# Recognition of a BrnT family toxin by a nanobody

The site on this bacterial BrnT family toxin posed a problem of mixed chemistry. Aromatic rings and a proline lay close to acidic side chains and accessible backbone, on a surface built from strands, loops and a little helix. A binder had to cover the nonpolar groups while compensating the polar ones for the water they would lose.

Target sequence: MRFEWDPEKAKKNLKKHGVSFEEAVTVFYDPLSATFDDPDHSVGEYRYITIGLSSRDRLLVVAHAERGESLRIINARTATAHERKKHEG

Starting nanobody (VHH): EVQLVESGGGVVQPGGSLRLSCVASRITFFSPNMAWYRQTPGNQRDWLATIYSSSVPHYADSVKGRFTVSRDNAKNTVYLQMNSLRPEDTALYYCRDRLDDYWGQGTLVTVSS

Backbone model:
Amino acid sequence: MRFEWDPEKAKKNLKKHGVSFEEAVTVFYDPLSATFDDPDHSVGEYRYITIGLSSRDRLLVVAHAERGESLRIINARTATAHERKKHEG
Amino acid sequence: EVQLVESGGGVVQPGGSLRLSCVASRITFFSPNMAWYRQTPGNQRDWLATIYSSSVPHYADSVKGRFTVSRDNAKNTVYLQMNSLRPEDTALYYCRDRLDDYWGQGTLVTVSS
Repeated sequence: MRFEWDPEKAKKNLKKHGVSFEEAVTVFYDPLSATFDDPDHSVGEYRYITIGLSSRDRLLVVAHAERGESLRIINARTATAHERKKHEG
Repeated sequence: EVQLVESGGGVVQPGGSLRLSCVASRITFFSPNMAWYRQTPGNQRDWLATIYSSSVPHYADSVKGRFTVSRDNAKNTVYLQMNSLRPEDTALYYCRDRLDDYWGQGTLVTVSS
């Protein structure tokens, strides 16, 4: 899979959430990941939320858009306890 | 090793419909990221649609509104419902596991009078 992102947004995301986009993209290799529509943010492009385990064994919530053959990473954070319970249960 | 097998291709008149199937076998998980592509002679494979494990779809503009992708996780199967077919939809159609980058052998769709 191919991924792309704005380097400045990646820096801000790491500072704010403690999650690099390099880690975030590993979520898409989790066979148990789940993807949902994000219609509130789908203006001019279709946006999605994927929840899954990263290579660091953290459950992440990754916002992304489809860009033909690539996924654009928009932001990423650790899942809340509520989101983790909902994903697992 | 994973095996993807497409079926449902054939000859249909313009305006007609076809439903393609892609069955995954020899798997431990049905991939959370499956896609349909098509290819005409002399051209690269064109992406048509993606379907996530939660049945959330994403479509290329060229087929949006005419094609519907769906999945049945219990049967390890992805479908492509093609409606309002046009001669330019004539192609070899492939399914792809985008997670592990497996391809099927393709199924031929011909739209002609």

All structures and binding outcomes here were predicted by computer, and none was measured. Residues are numbered sequentially along each chain, without an antibody numbering scheme.

In the starting model, the nanobody's CDR1 loop lay against target Pro31 and Leu32, CDR2 met the target's strands, and CDR3 reached target Tyr29, Glu66 and Glu69. A script chose each substitution and applied it to the parent, the best design up to that step.

## 1. Asparagine in place of Ser53

With asparagine in place of Ser53 in CDR2, the nanobody was expected to bind about as well as its parent. Serine had formed a hydrogen bond to the backbone of target Ser33, whereas asparagine only grazed target Leu32 and Ser33. That bond apparently contributed little, perhaps because water could replace it. Serine was retained.

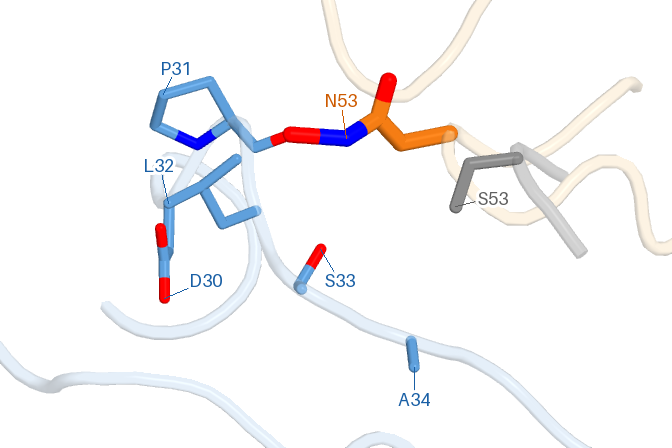
Asparagine (orange) in place of binder Ser53 (gray), with target residues Asp30 to Ala34 in blue. Throughout, dashed lines are the polar contacts of just the one model drawn; the discussion ignores those that don't recur across predictions.

## 2. Valine in place of Pro32

Valine in place of Pro32 in CDR1 was expected to give a much weaker binder. The proline had rested against target Pro31, and the variant could not be placed reliably on the toxin. Valine is also nonpolar but lacks the ring that restrains proline's backbone, so shape or rigidity may have mattered more than hydrophobicity. The parent was kept.

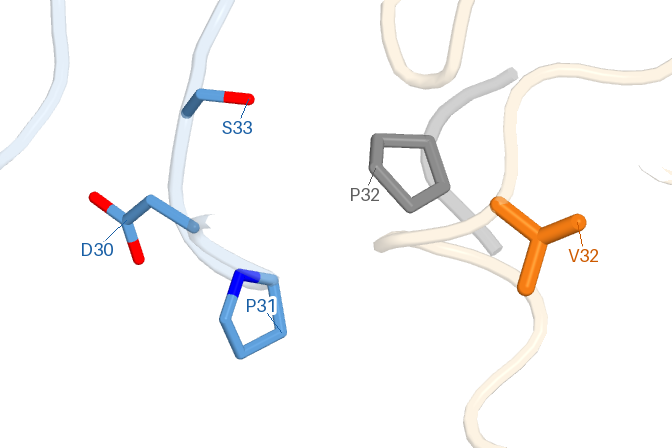
Valine in place of binder Pro32, beside target Asp30, Pro31 and Ser33.

## 3. Leucine in place of Arg98

Leucine in place of Arg98 made a variant expected to be a far weaker binder. This CDR3 arginine had formed a salt bridge with Glu66 on a target strand. No dependable structure emerged for the variant complex, but leucine could offer a carboxylate neither charge nor side-chain hydrogen bonds, a plausible cause of the loss. Arginine stayed.

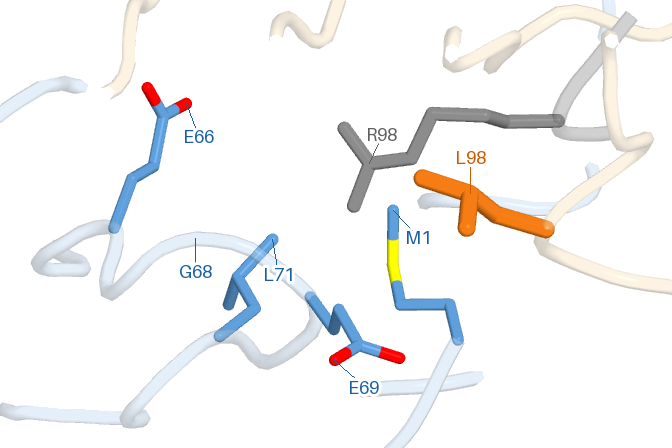
Leucine in place of binder Arg98, with target Glu66, Glu69 and Leu71.

## 4. Asparagine in place of His58

With asparagine in place of His58, a much weaker binder was expected. The CDR2 histidine had lain against target Tyr46, Tyr48 and Glu66 and had hydrogen-bonded to Tyr48. The variant's position on the target was uncertain. Its amide may have presented polar atoms in an unsuitable geometry, and the substitution was discarded.

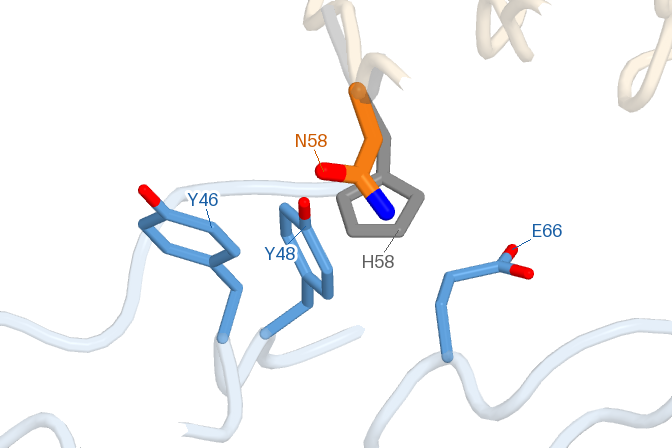
Asparagine in place of binder His58, among target Tyr46, Tyr48 and Glu66.

## 5. Tyrosine in place of Leu99

The design with tyrosine in place of Leu99 was expected to be a far weaker binder. Leucine had given CDR3 a nonpolar contact with Tyr29, in a helical part of the target. A larger, rigid ring with a polar tip may not have fitted there, although no trustworthy complex was available to show a clash. Leucine was kept.

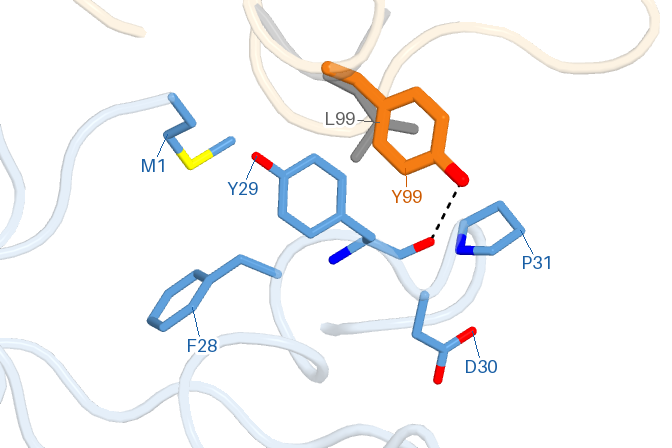
Tyrosine in place of binder Leu99, near target Phe28, Tyr29 and Pro31.

## 6. Lysine in place of Arg98

Lysine in place of Arg98 was expected to make the nanobody a much weaker binder. Although lysine preserved the charge that had paired with target Glu66, the variant had no well-defined binding mode. Charge alone therefore seemed insufficient. Arginine reaches farther and spreads its hydrogen-bond donors across a flat group well matched to a carboxylate. The parent stood.

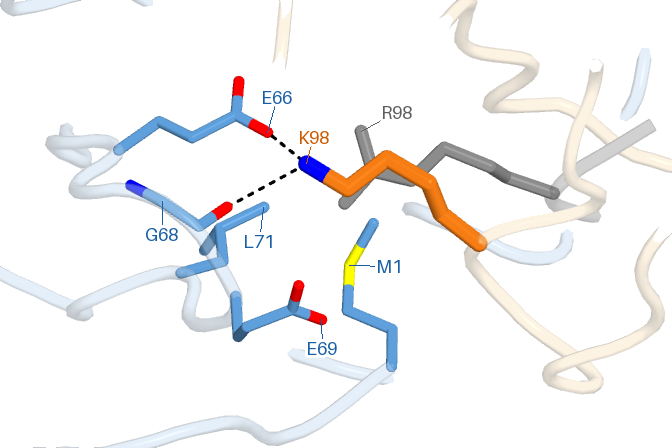
Lysine in place of binder Arg98, with target Glu66, Glu69 and Leu71.

## 7. Tryptophan in place of Val56

This step put tryptophan in place of Val56, and a far weaker binder was expected. In CDR2, the compact valine had nestled against the rings of target Phe36 and Tyr48. The variant could not be positioned with any certainty, possibly because the bulky indole held the surfaces apart. Valine remained.

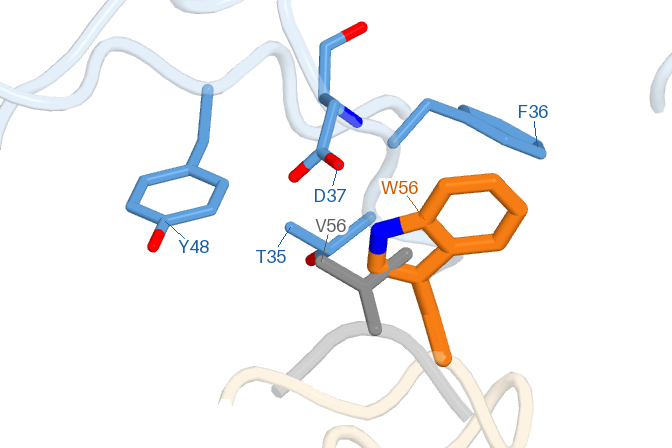
Tryptophan in place of binder Val56, beside target Phe36, Asp37 and Tyr48.

## 8. Lysine in place of Ser54

Carrying lysine in place of Ser54, the nanobody was expected to be a weaker binder. The CDR2 serine had hydrogen-bonded to the backbone of target Thr35, while the lysine's contacts could not be established. A long, charged chain was probably a poor replacement for a short hydroxyl group so near the strand. The substitution was dropped.

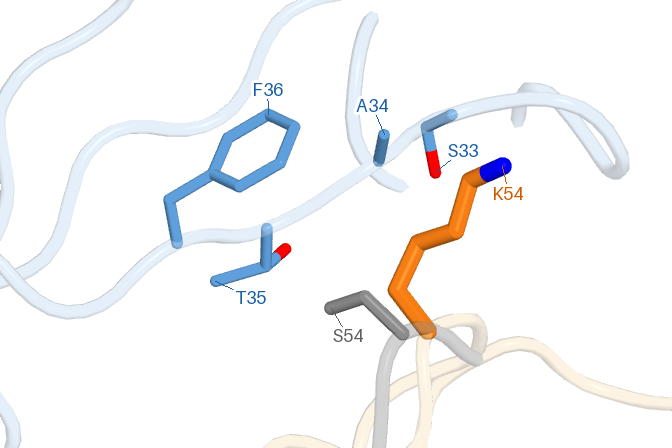
Lysine in place of binder Ser54, alongside target Ser33 to Phe36.

## 9. Serine in place of Pro32

Serine in place of Pro32 was expected to yield a much weaker binder. No reliable model showed what became of the contact with target Pro31. A small polar residue had now fared as poorly as a branched nonpolar one, which pointed again to the proline ring itself. Proline was retained.

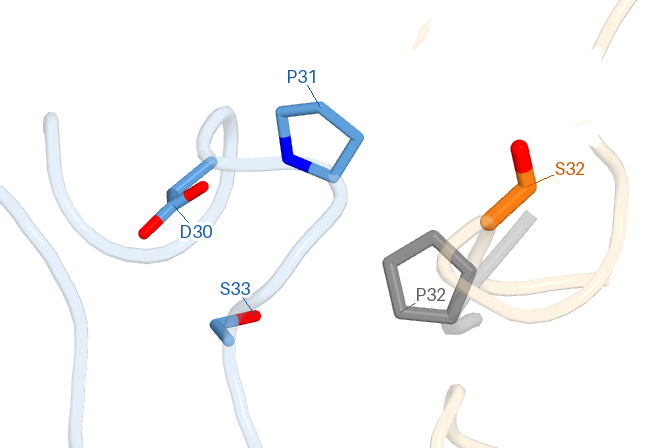
Serine in place of binder Pro32, near target Asp30, Pro31 and Ser33.

## 10. Glycine in place of Tyr52

With glycine in place of Tyr52, the expectation was a far weaker binder. This CDR2 tyrosine had covered target Thr35 and hydrogen-bonded to target Glu66. Glycine removed both ring and hydroxyl, may also have loosened the loop, and left the complex unresolved. These possible costs could not be separated, and tyrosine stayed.

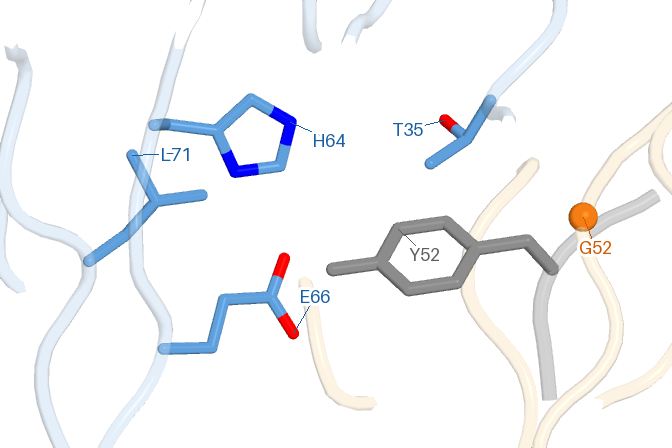
Glycine in place of binder Tyr52, with target Thr35, His64, Glu66 and Leu71.

## 11. Methionine in place of Arg98

The variant with methionine in place of Arg98 was expected to be a much weaker binder. Methionine is long and flexible but could not reproduce the salt bridge to target Glu66, and no convincing bound arrangement was found. Taken with leucine and lysine, it suggested a need for arginine's particular combination of reach, charge and geometry. The parent was unchanged.

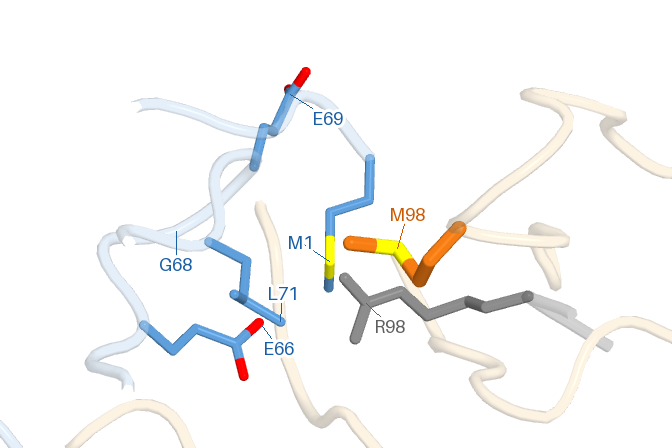
Methionine in place of binder Arg98, with target Glu66, Glu69 and Leu71.

## 12. Threonine in place of Ser54

Threonine in place of Ser54 was expected to give a stronger binder. It preserved the hydrogen bond to the backbone of target Thr35 and added close contact with target Ala34, Thr35 and Phe36. Its extra methyl group probably filled space along the strand while leaving the hydroxyl in position, something lysine could not have done. This variant became the parent.

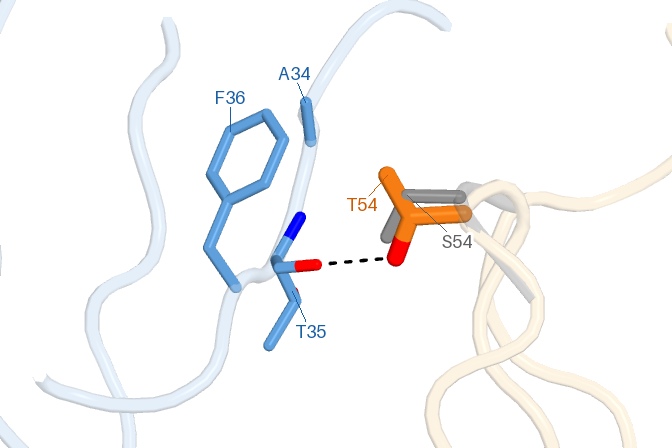
Threonine in place of binder Ser54, alongside target Ala34, Thr35 and Phe36.

## 13. Serine in place of His58

With serine in place of His58, the design was expected to be a stronger binder than its Thr54 parent. Like histidine, serine hydrogen-bonded to target Tyr48 and touched both Tyr48 and Glu66. The differences lay elsewhere. Binder Trp47, in the framework, came against target Glu66, and binder Thr50 gained a hydrogen bond to the same glutamate. Meanwhile target Glu69 lost its hydrogen bond and packing with binder Tyr37 and its salt bridge with binder Arg96.

The short hydroxyl side chain may have let the nanobody settle around target Glu66 while still satisfying Tyr48. Smaller size alone was an incomplete explanation, since asparagine had fared badly here, albeit in a different parent. The design with Thr54 and Ser58 was carried forward.

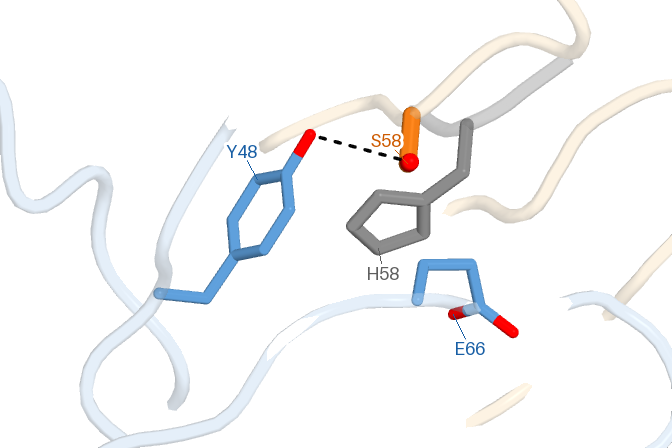
Serine in place of binder His58, beside target Tyr48 and Glu66.

## 14. Asparagine in place of Pro32

Asparagine in place of Pro32 was expected to produce a far weaker binder. Proline had still rested on target Pro31 in the new parent, and without it the nanobody's placement was again doubtful. Asparagine often suits turns, but like valine and serine it apparently could not stand in for the ring. Proline remained.

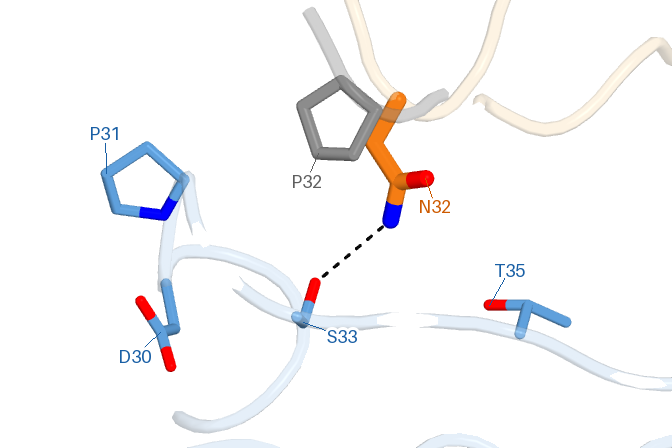
Asparagine in place of binder Pro32, near target Pro31, Ser33 and Thr35.

## 15. Leucine in place of Arg98

Leucine in place of Arg98, now alongside Thr54 and Ser58, was again expected to give a much weaker binder. It removed the salt bridge to target Glu66, and the variant yielded no credible complex of its own. The contacts that glutamate had gained in step 13 apparently could not make up for a missing arginine, so the parent was kept.

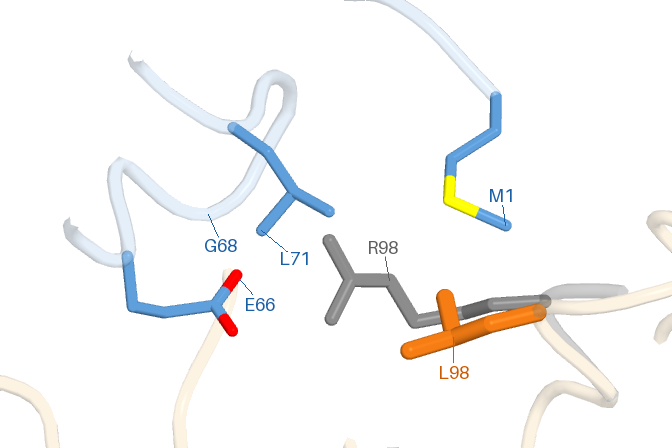
Leucine in place of binder Arg98, overlaid on the earlier design's pose, with target Glu66, Gly68 and Leu71.

## 16. Leucine in place of Phe29

With leucine in place of Phe29 in CDR1, the nanobody was expected to be neither a clearly stronger nor a clearly weaker binder. Phenylalanine had touched target Pro31, while leucine reached both Pro31 and Leu32, and the salt bridge between binder Arg96 and target Glu69 returned. The contacts did not explain why these additions brought no gain. Phenylalanine was retained.

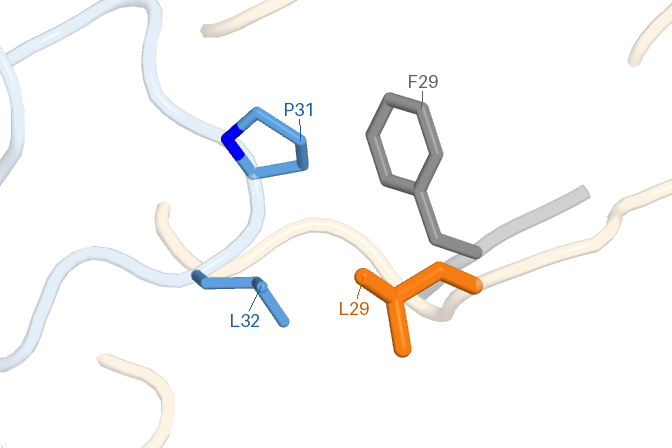
Leucine in place of binder Phe29, beside target Pro31 and Leu32.

## 17. Proline in place of Val56

Proline in place of Val56 left a design expected to be a far weaker binder. Valine had continued to lie against target Phe36 and Tyr48, whereas the variant's contacts could not be assigned. Proline is similar in size, but it restricts the backbone and removes an amide hydrogen, so it may have distorted CDR2. Valine stayed.

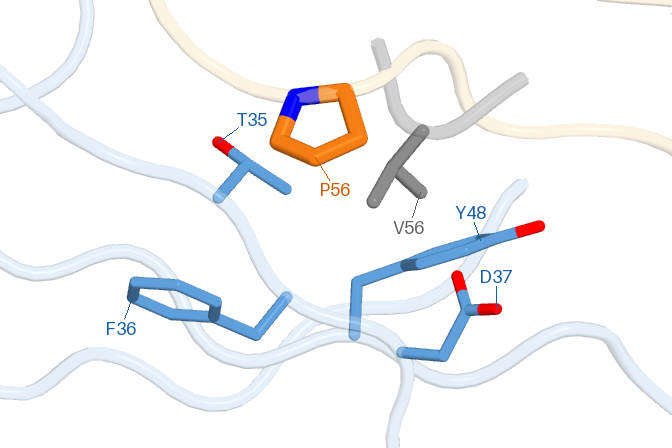
Proline in place of binder Val56, near target Phe36, Asp37 and Tyr48.

## The resulting design and the preferences of the site

The best design was the one made in step 13: EVQLVESGGGVVQPGGSLRLSCVASRITFFSPNMAWYRQTPGNQRDWLATIYSTSVPSYADSVKGRFTVSRDNAKNTVYLQMNSLRPEDTALYYCRDRLDDYWGQGTLVTVSS

It differed from the start only by threonine in place of Ser54 and serine in place of His58. It was expected to be a much stronger binder than the starting nanobody, although its interface was modelled with only moderate confidence.

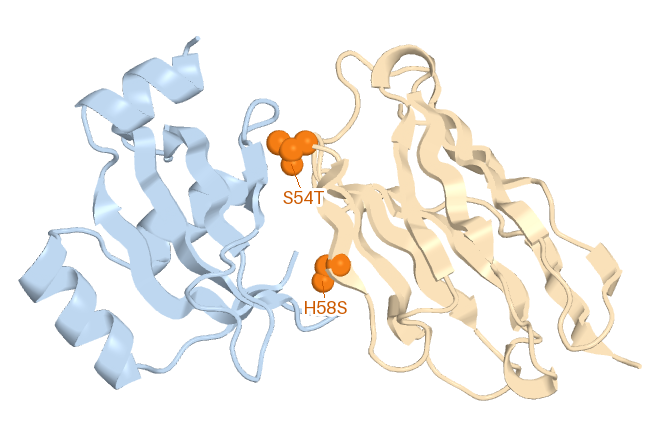
The whole final complex, with the target in pale blue, the binder in pale orange, and binder Thr54 and Ser58 as orange spheres.

The predictions favored a binder that surrounded target Glu66, with a salt bridge from Arg98, hydrogen bonds from Tyr52 and Thr50, and packing from Trp47. Contacts with target Glu69, in the adjoining loop, appeared dispensable. Along the target's strands, they favored compact side chains: threonine at binder position 54 to bond to the Thr35 backbone and pack beside it, valine at 56 against Phe36 and Tyr48, and serine at 58 to bond to Tyr48. Over target Tyr29 and Pro31, they favored nonpolar cover from binder Pro32 and Leu99, with either phenylalanine or leucine at 29. Binder position 53 accepted serine or asparagine.

The substitutions to avoid, on these predictions, were replacements of Pro32 or Arg98 (even by lysine at 98), removal of the Tyr52 side chain, lysine at 54, tryptophan or proline at 56, asparagine at 58 and tyrosine at 99. The modelled site favored close fit and well-placed polar groups over large additions of bulk.